# Antibody Fv Against an Arcanobacterium Carrier Domain: A Walk Through Its Mutations

The target is a carrier domain-containing protein from Arcanobacterium, and its sequence, which may be one domain of the protein, is: MDNTDPRDLALAQIRVALDDIAPEINDDEIVPDARLVDDLGLDEVSVWALVTNVEMISKKHVADSAIHALSSVEDLMVLIMDEPATSQEDDAQDLASAAADLASLFNR

The starting binder is an antibody Fv, with the heavy chain (H:) and light chain (L:) each numbered sequentially: VH: QVQLVQSGAELKKPGASVKLSCKASGYTFTDYRMSWVKQATGQGLEWIGEIVPKYDETYYNEKFKGRATLTADKSTSTAYMELRSLRSEDSAVYFCARAEGLSPPDIWGTGTTVTVSS VL: DIQMTQSPSSLSASVGDRVTITCKASDHIKNRLAWYQQKPGQAPRLLISGASTLQTGVPSRFSGSGTGKDYTLTISSLQPEDFATYYCQQRKGTPITFGGGTKVEIK

A model of the two together, with the target as the first chain:
């Protein structure tokens, strides 16, 4: 039951991806509000590697423009939690990236 | 002028509950965790738990899990800590403190004294 | 849980003395170590984060060092306002844990 929660799944996928890139990071540190650079100690190269691994694990595409805006684990979770892929997966990924960017504007 | 204003002293009997408040001002409440720390008279510091108000996520010291409940009201920028089934060992000063992500708490409230006596 | 063993539990010192306080973790904490100062009746004040990063407004006579399991707070020349209790704190693991404290008293 809990393993089908979209947030729990996204977080688990990020943990698997991080275990490959930075196995020294505890699962206790891999929490939604953890900052990729300031808390987890990832450099720019490692952030791009993380996104690549997460794309492979989640079967989701993350647009380059969204990668530049990543700050926290949650920012990445949102990008891979988006709705199931359609037969036009590029359209779904583009909409997911746009939705993530628009999240800050939603409260207006 | 970041401030954490804590509720006033509490006098309780064993078995009762207490709910402490911590009102934040001078910063964006949802950008920070709120940590709760216990200090019994003449004793060290003991972490109770943290809440992430943005996501309503909580992390507890196992020692307090089942008796402590952390909540937050984003509309009033106020964090709460409820402690149930009070015992004399719960007599302490309770601090709230904010933390950015996994950084150590940087701004602390002045504390709320809870006295539990039979 | 990661246990933090702080020593000494108390010390007496004079103004101008160099004071050294140590904190030993039961497991490697990767410099996720903070130092706090607390005066009677007050909340703790964050002095140092990341084992060695001095917080804004903290005098430069305070310094932190260490790696792995062994960490040190140094006050290079003790001032009258430095008589307080000092705590280390780790945030590598959950729960967050504190050292038992070191009370620095005037001799």
């Amino acid at each position: 039951m809990d393993n089908t929660d979209p947030r729990d799944l996204a977080l688990a996928q990020i943990r698997v991806a991080l275990d490959d890139i930075a196995p020294e990071i505890n699962d206790d540190e891999i929490v939604p509000d953890a900052r990729l650079v300031d808390d987890l100690g990832l450099d720019e190269v490692s952030v791009w590697a993380l996104v690549t691994n997460v794309e492979m694990i989640s079967k989701k595409h993350v647009a380059d423009s969204a990668i530049h805006a990543l700050s926290s684990v949650e920012d990445l979770m949102v990008l891979i939690m988006d709705e199931p892929a359609t037969s036009q997966e590029d359209d779904a990924q583009d909409l997911a990236s746009a939705a993530a960017d628009l999240a800050s504007l939603f409260n207006r | 002028q970041v401030q954490l204003v804590q509720s006033g002293a509490e006098l309780k009997k064993p078995g009762a509950s207490v709910k402490l408040s911590c009102k934040a001002s001078g910063y964006t409440f949802t950008d920070y965790r709120m940590s709760w720390v216990k200090q019994a008279t003449g004793q060290g510091l003991e972490w109770i738990g943290e809440i992430v108000p943005k996501y309503d996520e909580t992390y507890y010291n196992e020692k307090f899990k089942g008796r402590a409940t952390l909540t937050a009201d984003k509309s009033t920028s106020t964090a709460y800590m409820e402690l149930r089934s009070l015992r004399s060992e719960d007599s302490a000063v309770y601090f709230c403190a904010r933390a950015e992500g996994l950084s150590p708490p940087d701004i602390w409230g002045t504390g709320t004294t809870v006295t539990v006596s039979s | 849980d990661i246990q933090m063993t702080q020593s000494p539990s108390s010390l007496s010192a004079s103004v101008g003395d160099r004071v050294t306080i140590t904190c030993k973790a039961s497991d490697h904490i990767k410099n996720r170590l903070a130092w706090y100062q607390q005066k009677p009746g007050q909340a703790p004040r964050l002095l140092i984060s990341g084992a060695s990063t001095l917080q804004t407004g903290v005098p430069s006579r305070f310094s932190g060092s260490g790696t792995g399991k062994d960490y040190t707070l140094t006050i290079s020349s003790l001032q009258p306002e430095d008589f307080a209790t000092y705590y280390c704190q780790q945030r590598k693991g959950t729960p967050i844990t504190f050292g038992g404290g070191t009370k620095v008293e005037i001799k």

Every structure and binding outcome described here was computed by a structure prediction model; none was measured.

## Round 1: H:V52I and H:Y55N

With H:V52I and H:Y55N made together, predicted binding was much weaker than for the starting design, which stayed the running best. Both positions sit in CDR-H2. V52 had rested against the target's D33, while Y55 had covered P32, D33 and E74. The model could not place the variant reliably, so its new contacts cannot be read. V52I was a small change in size, but Y55N gave up an aromatic ring, and that loss of surface may have hurt. The pair was not separated.

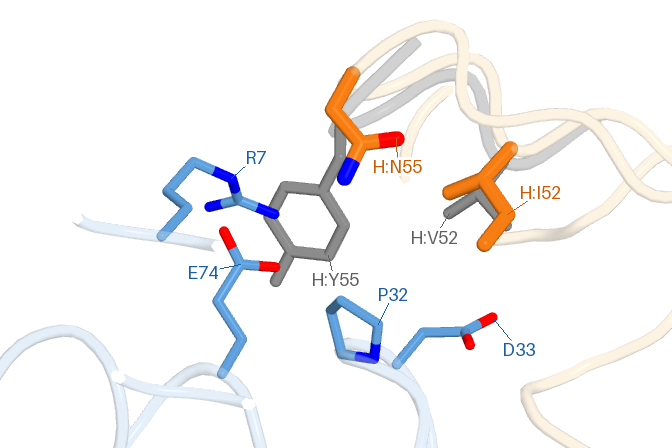
Close-up of H:Y55N and H:V52I near target residues R7, P32, D33 and E74, with old side chains in gray, new ones in orange and the target in blue. These views use one predicted model apiece and draw its polar contacts as dashes; the description keeps to bonds found in a majority of the models.

## Round 2: H:Y55R and H:E57W

The second round paired H:Y55R with H:E57W, again in CDR-H2 and again on the starting design. The modelled interaction got much weaker, and neither mutation was kept. Before the change, Y55 packed against P32, D33 and E74, and E57 formed a salt bridge with the target's R7 while also touching P32. No dependable pose came back. An arginine at 55 could in principle attract the nearby acids, so charge alone did not rescue the loss of tyrosine; W57, for its part, could no longer pair with R7 by charge.

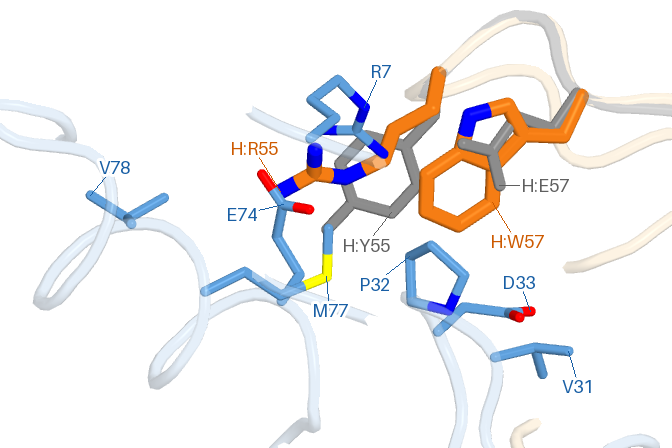
Close-up of H:Y55R and H:E57W, laid onto the earlier design's pose, with target residues R7, V31, P32, D33, E74, M77 and V78.

## Round 3: H:V52S and H:E57F

H:V52S and H:E57F went in together, and predicted binding was stronger. Both were carried forward in the new running best. S52 traded packing on D33 for a hydrogen bond to the target's E74. F57 gave up the salt bridge with R7 but packed on R7, E74, V78 and M81. The whole pose shifted: H:R33 gained a salt bridge with E74 and a hydrogen bond to the backbone of P32, while H:Y55 left P32 and D33, H:Y59 left V31, and H:E50 came close to D33, a like charge. A plausible reason for the gain is that a greasy ring suits V78 and M81 better than a carboxylate does, though the two mutations were never tested apart.

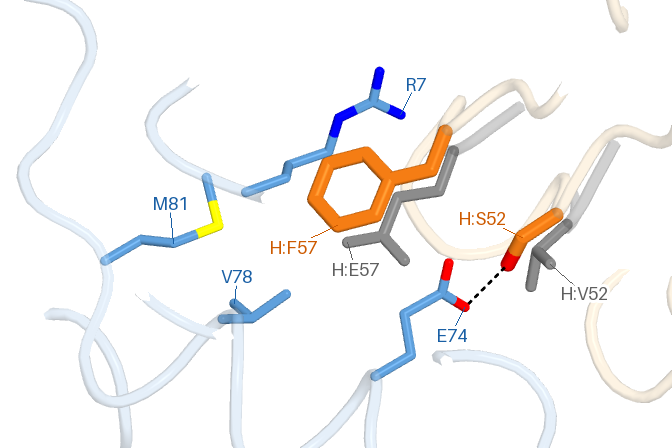
Close-up of H:E57F and H:V52S, with the old binder laid onto the new pose, near target residues R7, E74, V78 and M81.

## Round 4: H:Y59T and H:G101D

H:Y59T in CDR-H2 was combined with H:G101D in CDR-H3. Predicted binding fell sharply, so the running best was unchanged. Y59 had packed on P32 and E74 and hydrogen-bonded to E74; G101 had only grazed D33, R35 and D39. The variant had no trustworthy placement. One likely problem is that D101 put a side chain, and a negative one, beside two target acids where glycine had offered neither bulk nor charge. Threonine's smaller surface at 59 may also have mattered, and the round cannot divide the blame.

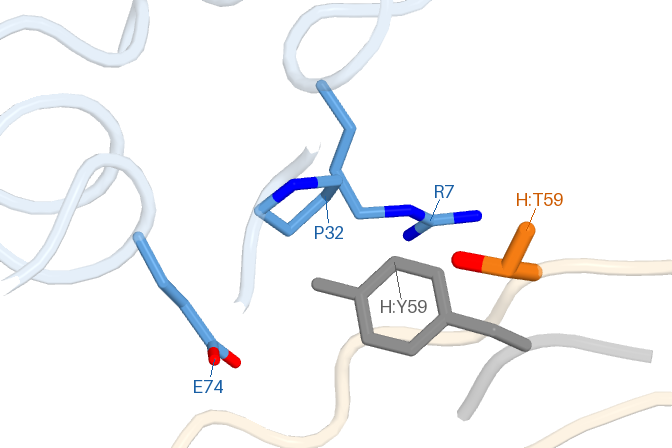
Close-up of H:Y59T near target residues R7, P32 and E74.

## Round 5: H:E100Y and H:S103W

This round changed two CDR-H3 residues, H:E100Y and H:S103W, and the modelled interaction became far weaker. The running best stood. Both original residues dealt with the target's R35: E100 through a salt bridge, S103 through a hydrogen bond. The model offered no reliable pose for the replacements. Tyrosine carries no negative charge to pair with R35, which probably counted against it, but the much larger W103 arrived at the same time.

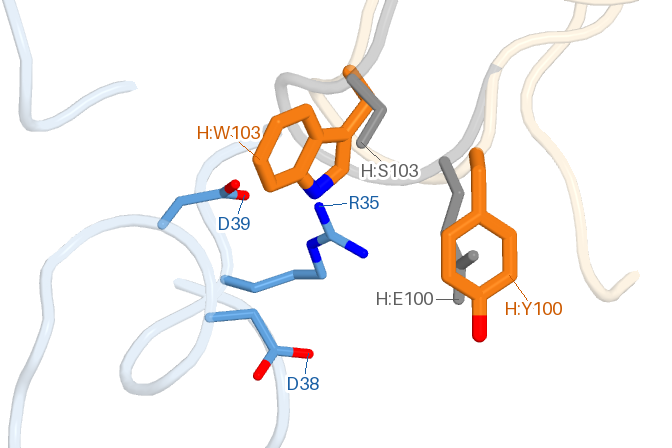
Close-up of H:S103W and H:E100Y, laid onto the earlier design's pose, with target residues R35, D38 and D39.

## Round 6: H:Y55G and H:F57L

H:Y55G and H:F57L were tried together in CDR-H2. The result was a large drop in predicted binding, and both were left behind. In the running best, Y55 packed on E74, D75 and V78 and hydrogen-bonded to D75, while F57 covered R7, E74, V78 and M81. The new pose was too uncertain to interpret. Glycine has no side chain with which to replace any of Y55's contacts, a simple candidate for the loss. Leucine is still hydrophobic, so its share is harder to judge.

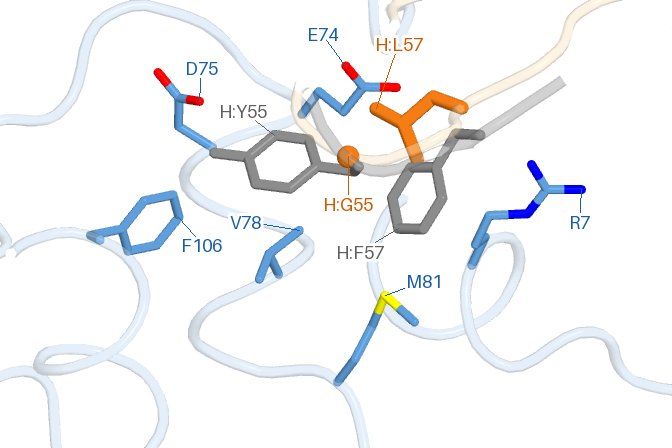
Close-up of H:F57L and H:Y55G, laid onto the earlier design's pose, with target residues R7, E74, D75, V78, M81 and F106.

## Round 7: H:P105F and L:T94N

With H:P105F in CDR-H3 and L:T94N in CDR-L3, predicted binding grew stronger, and both mutations joined the running best. The contacts do not explain why. Position 105 had no steady contact with the target before or after. T94 had brushed V31 at most, and N94 did not hold even that. An indirect effect on the binder's own loops is possible, but nothing here shows one.

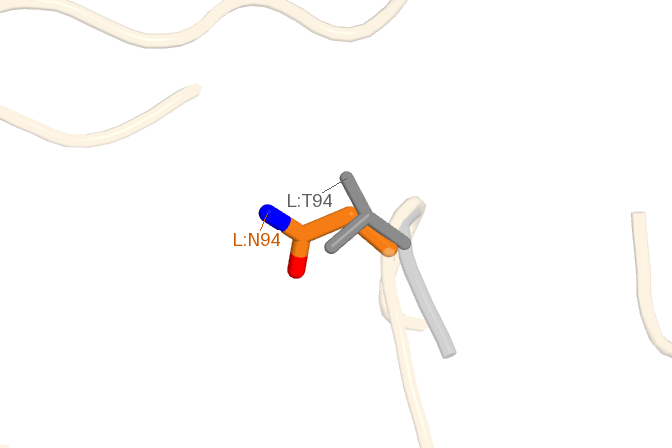
Close-up of L:T94N, with the old binder laid onto the new pose; no target residue is close enough to be drawn.

## Round 8: H:F57Y and H:G101L

H:F57Y came with H:G101L, and the modelled interaction was much weaker than the running best, which was retained. F57 was packing on R7, E74, V78 and M81; G101 made only slight contact with D33, R35 and D39. No confident placement emerged. Tyrosine keeps the ring and adds a polar hydroxyl, a modest change, whereas leucine put a bulky side chain where there had been none. That crowding is a reasonable suspect, but F57Y was not tested alone.

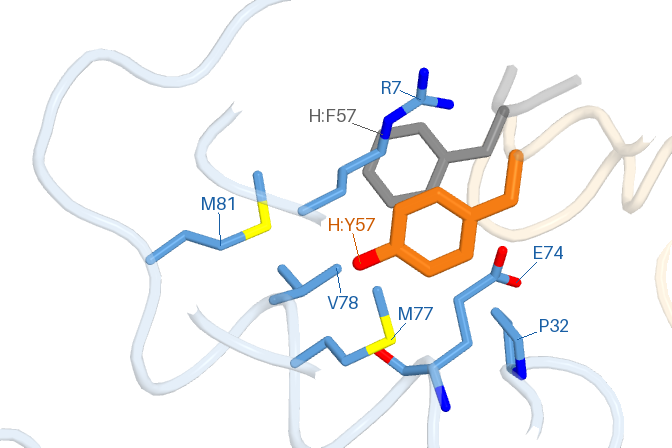
Close-up of H:F57Y, laid onto the earlier design's pose, with target residues R7, P32, E74, M77, V78 and M81.

## Round 9: H:Y59R and H:S103E

Here H:Y59R in CDR-H2 was joined by H:S103E in CDR-H3. Predicted binding was again far weaker, and neither was adopted. Y59 had packed on P32 and hydrogen-bonded to E74, and S103 had hydrogen-bonded to R35. On charge alone both changes look sensible, arginine facing an acid and glutamate facing an arginine, yet the model found no dependable pose. Both new side chains are longer or more flexible than the old ones, so fit may have outweighed charge; the contacts cannot settle it.

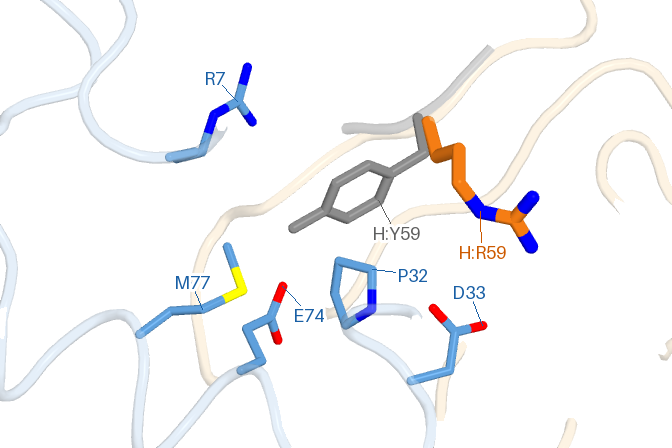
Close-up of H:Y59R, laid onto the earlier design's pose, with target residues R7, P32, D33, E74 and M77.

## Round 10: H:A99S and L:P95S

H:A99S in CDR-H3 and L:P95S in CDR-L3 were introduced together. Predicted binding was stronger, and both were carried forward. Neither position steadily touched the target, before or after. The differences lay elsewhere: L:R32 gained a salt bridge with D39, L:N94 now packed on V31, and L:D27 no longer sat near the like-charged D28. Against that, H:R33 lost its hydrogen bond to the backbone of P32. The new salt bridge may account for part of the gain, though how these two serines would bring it about is unclear.

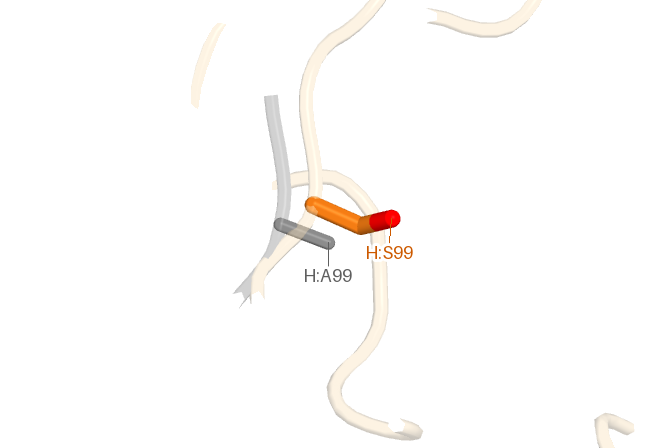
Close-up of H:A99S; no target residue is close enough to be drawn.

## Round 11: H:R33L and L:G93R

H:R33L in CDR-H1 and L:G93R in CDR-L3 produced a much weaker predicted interaction, and the running best held. This time the contacts could be read. L33 still packed on D33 but had lost R33's salt bridges with D33 and E74. Meanwhile R93 packed on D28 and formed a salt bridge with it, where G93 had barely met D28 and V31. The likeliest reading is that the new charge pair did not make up for the two lost at position 33.

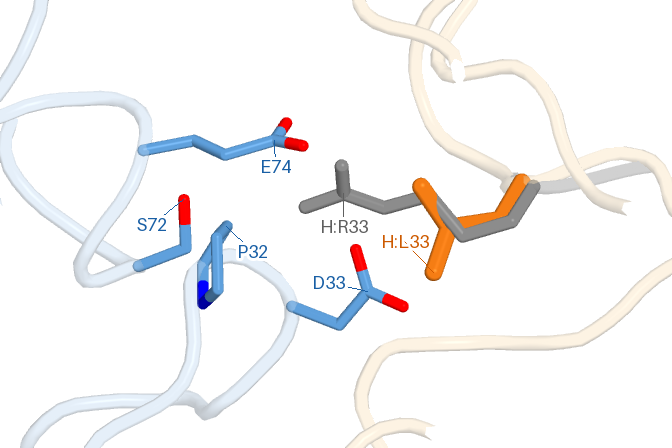
Close-up of H:R33L near target residues P32, D33, S72 and E74.

## Round 12: H:Y55R and L:K30Y

H:Y55R returned, now on the improved background and alongside L:K30Y in CDR-L1. Predicted binding dropped steeply, and neither mutation was kept. Y55 had packed on E74, D75 and V78 and hydrogen-bonded to D75; K30 had packed on E29 and formed a salt bridge with it. The new pose was unreliable. Tyrosine at 30 cannot supply the positive charge that E29 had been paired with, one probable cost, but Y55R may have contributed as well.

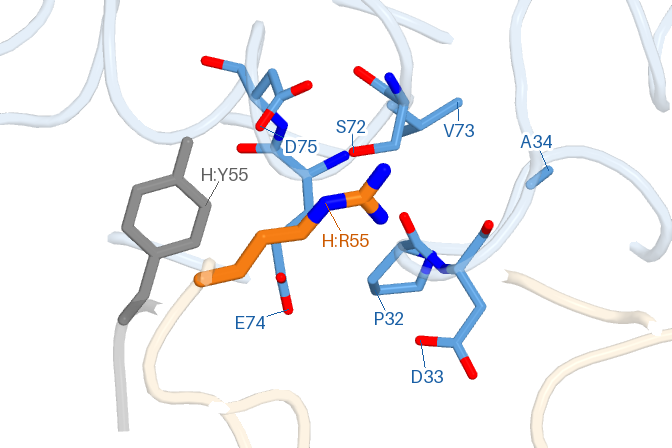
Close-up of H:Y55R, laid onto the earlier design's pose, with target residues P32, D33, A34, S72, V73, E74 and D75.

## Round 13: H:G101N and L:N94S

With H:G101N in CDR-H3 and L:N94S in CDR-L3, the modelled interaction was far weaker, so the running best remained. G101 had lightly touched D33, R35 and D39, and N94 had packed on V31. Neither replacement could be placed with confidence. Asparagine is uncharged, so repulsion from the acids would not explain a problem at 101; added bulk would. The smaller S94 could also have lost packing.

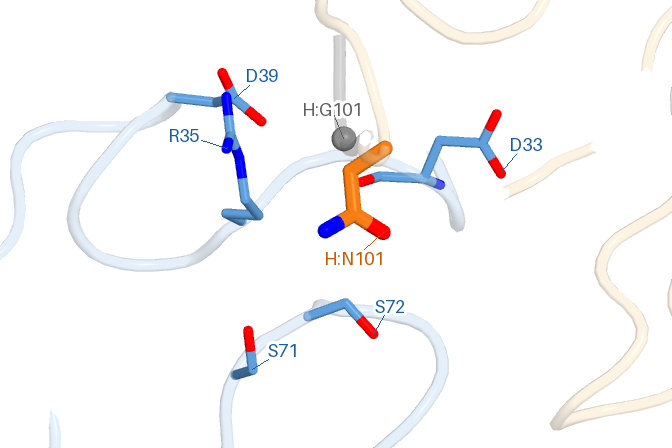
Close-up of H:G101N, laid onto the earlier design's pose, with target residues D33, R35, D39, S71 and S72.

## Round 14: H:F57E and L:N94T

H:F57E and L:N94T each restored a residue from the starting design, but on the newer background. Predicted binding was much weaker, and both were dropped. E57 made no steady contact with the target, in place of F57's packing on R7, E74, V78 and M81. T94 only skimmed D28 and V31, and L:R32 lost its salt bridge with D39. A charged glutamate is a poor substitute for a ring against V78 and M81, which probably explains some of the drop.

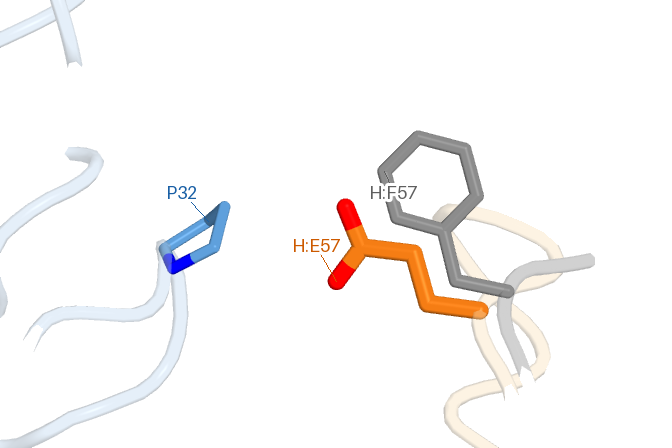
Close-up of H:F57E, with the old binder laid onto the new pose, near target residue P32.

## Round 15: H:R33H and H:F57K

H:R33H in CDR-H1 and H:F57K in CDR-H2 together gave far weaker predicted binding, and neither was carried forward. H33 kept its packing on D33 but not the salt bridges with D33 and E74. K57 touched only R7, a like charge, and missed E74, V78 and M81. The pose shifted too, costing H:Y59 its hydrogen bond to E74, L:R32 its salt bridge with D39 and L:N94 its packing on V31. Placing lysine beside R7 was probably unfavorable, but the loss at 33 cannot be separated from it.

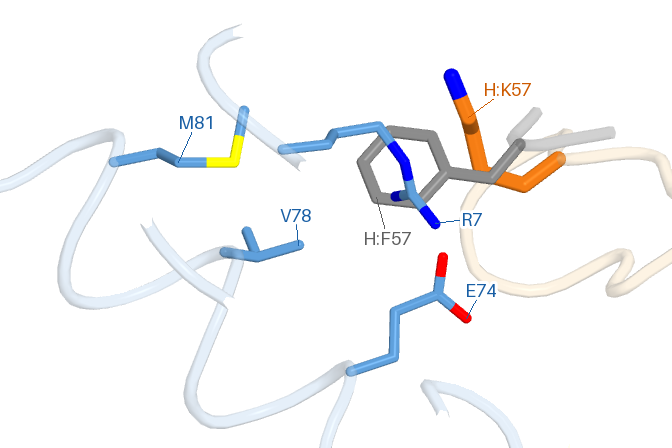
Close-up of H:F57K near target residues R7, E74, V78 and M81.

## The best design

The overall best was the design from round 10, carrying H:V52S, H:E57F, H:A99S, H:P105F, L:T94N and L:P95S. Its predicted binding was far stronger than the starting design's. Its sequence is: VH: QVQLVQSGAELKKPGASVKLSCKASGYTFTDYRMSWVKQATGQGLEWIGEISPKYDFTYYNEKFKGRATLTADKSTSTAYMELRSLRSEDSAVYFCARSEGLSPFDIWGTGTTVTVSS VL: DIQMTQSPSSLSASVGDRVTITCKASDHIKNRLAWYQQKPGQAPRLLISGASTLQTGVPSRFSGSGTGKDYTLTISSLQPEDFATYYCQQRKGNSITFGGGTKVEIK

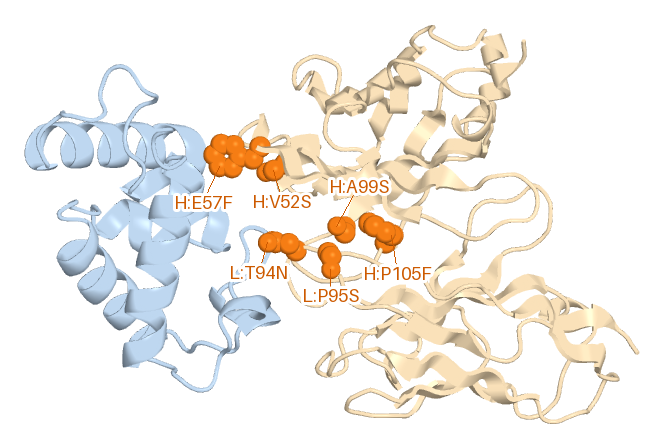
The whole final complex, with the target in pale blue, the binder in pale orange and the side chains that differ from the start as orange spheres.

## What this target wants from a binder

The predictions favor a binder that meets an acidic surface with positive charge and covers its few greasy patches with aromatic rings. Most mutations came in pairs, so these lessons are tendencies, not proofs.

On the heavy chain, position 33 favors arginine, which pairs with D33 and E74; leucine and histidine both lost those salt bridges. Position 55 favors tyrosine over asparagine, arginine or glycine. Position 57 favors phenylalanine against V78 and M81: leucine, tyrosine, glutamate and lysine all accompanied large losses, and tryptophan did so on the starting design. Serine at 52 and tyrosine at 59 both reach E74.

In CDR-H3, the predictions favor a negative charge at 100 and a small polar residue at 103, both facing R35. They also favor glycine at 101, where aspartate, leucine and asparagine all fared badly. On the light chain, lysine at 30 and arginine at 32 pair with E29 and D39, and asparagine at 94 did better than serine or threonine on the later background.

What to avoid is bulk at 101, lost positive charge near the acids, and a charged side chain at 57. Adding a charge pair is no guarantee, as L:G93R showed. The gains that came with H:P105F, H:A99S and their partners remain unexplained by direct contacts.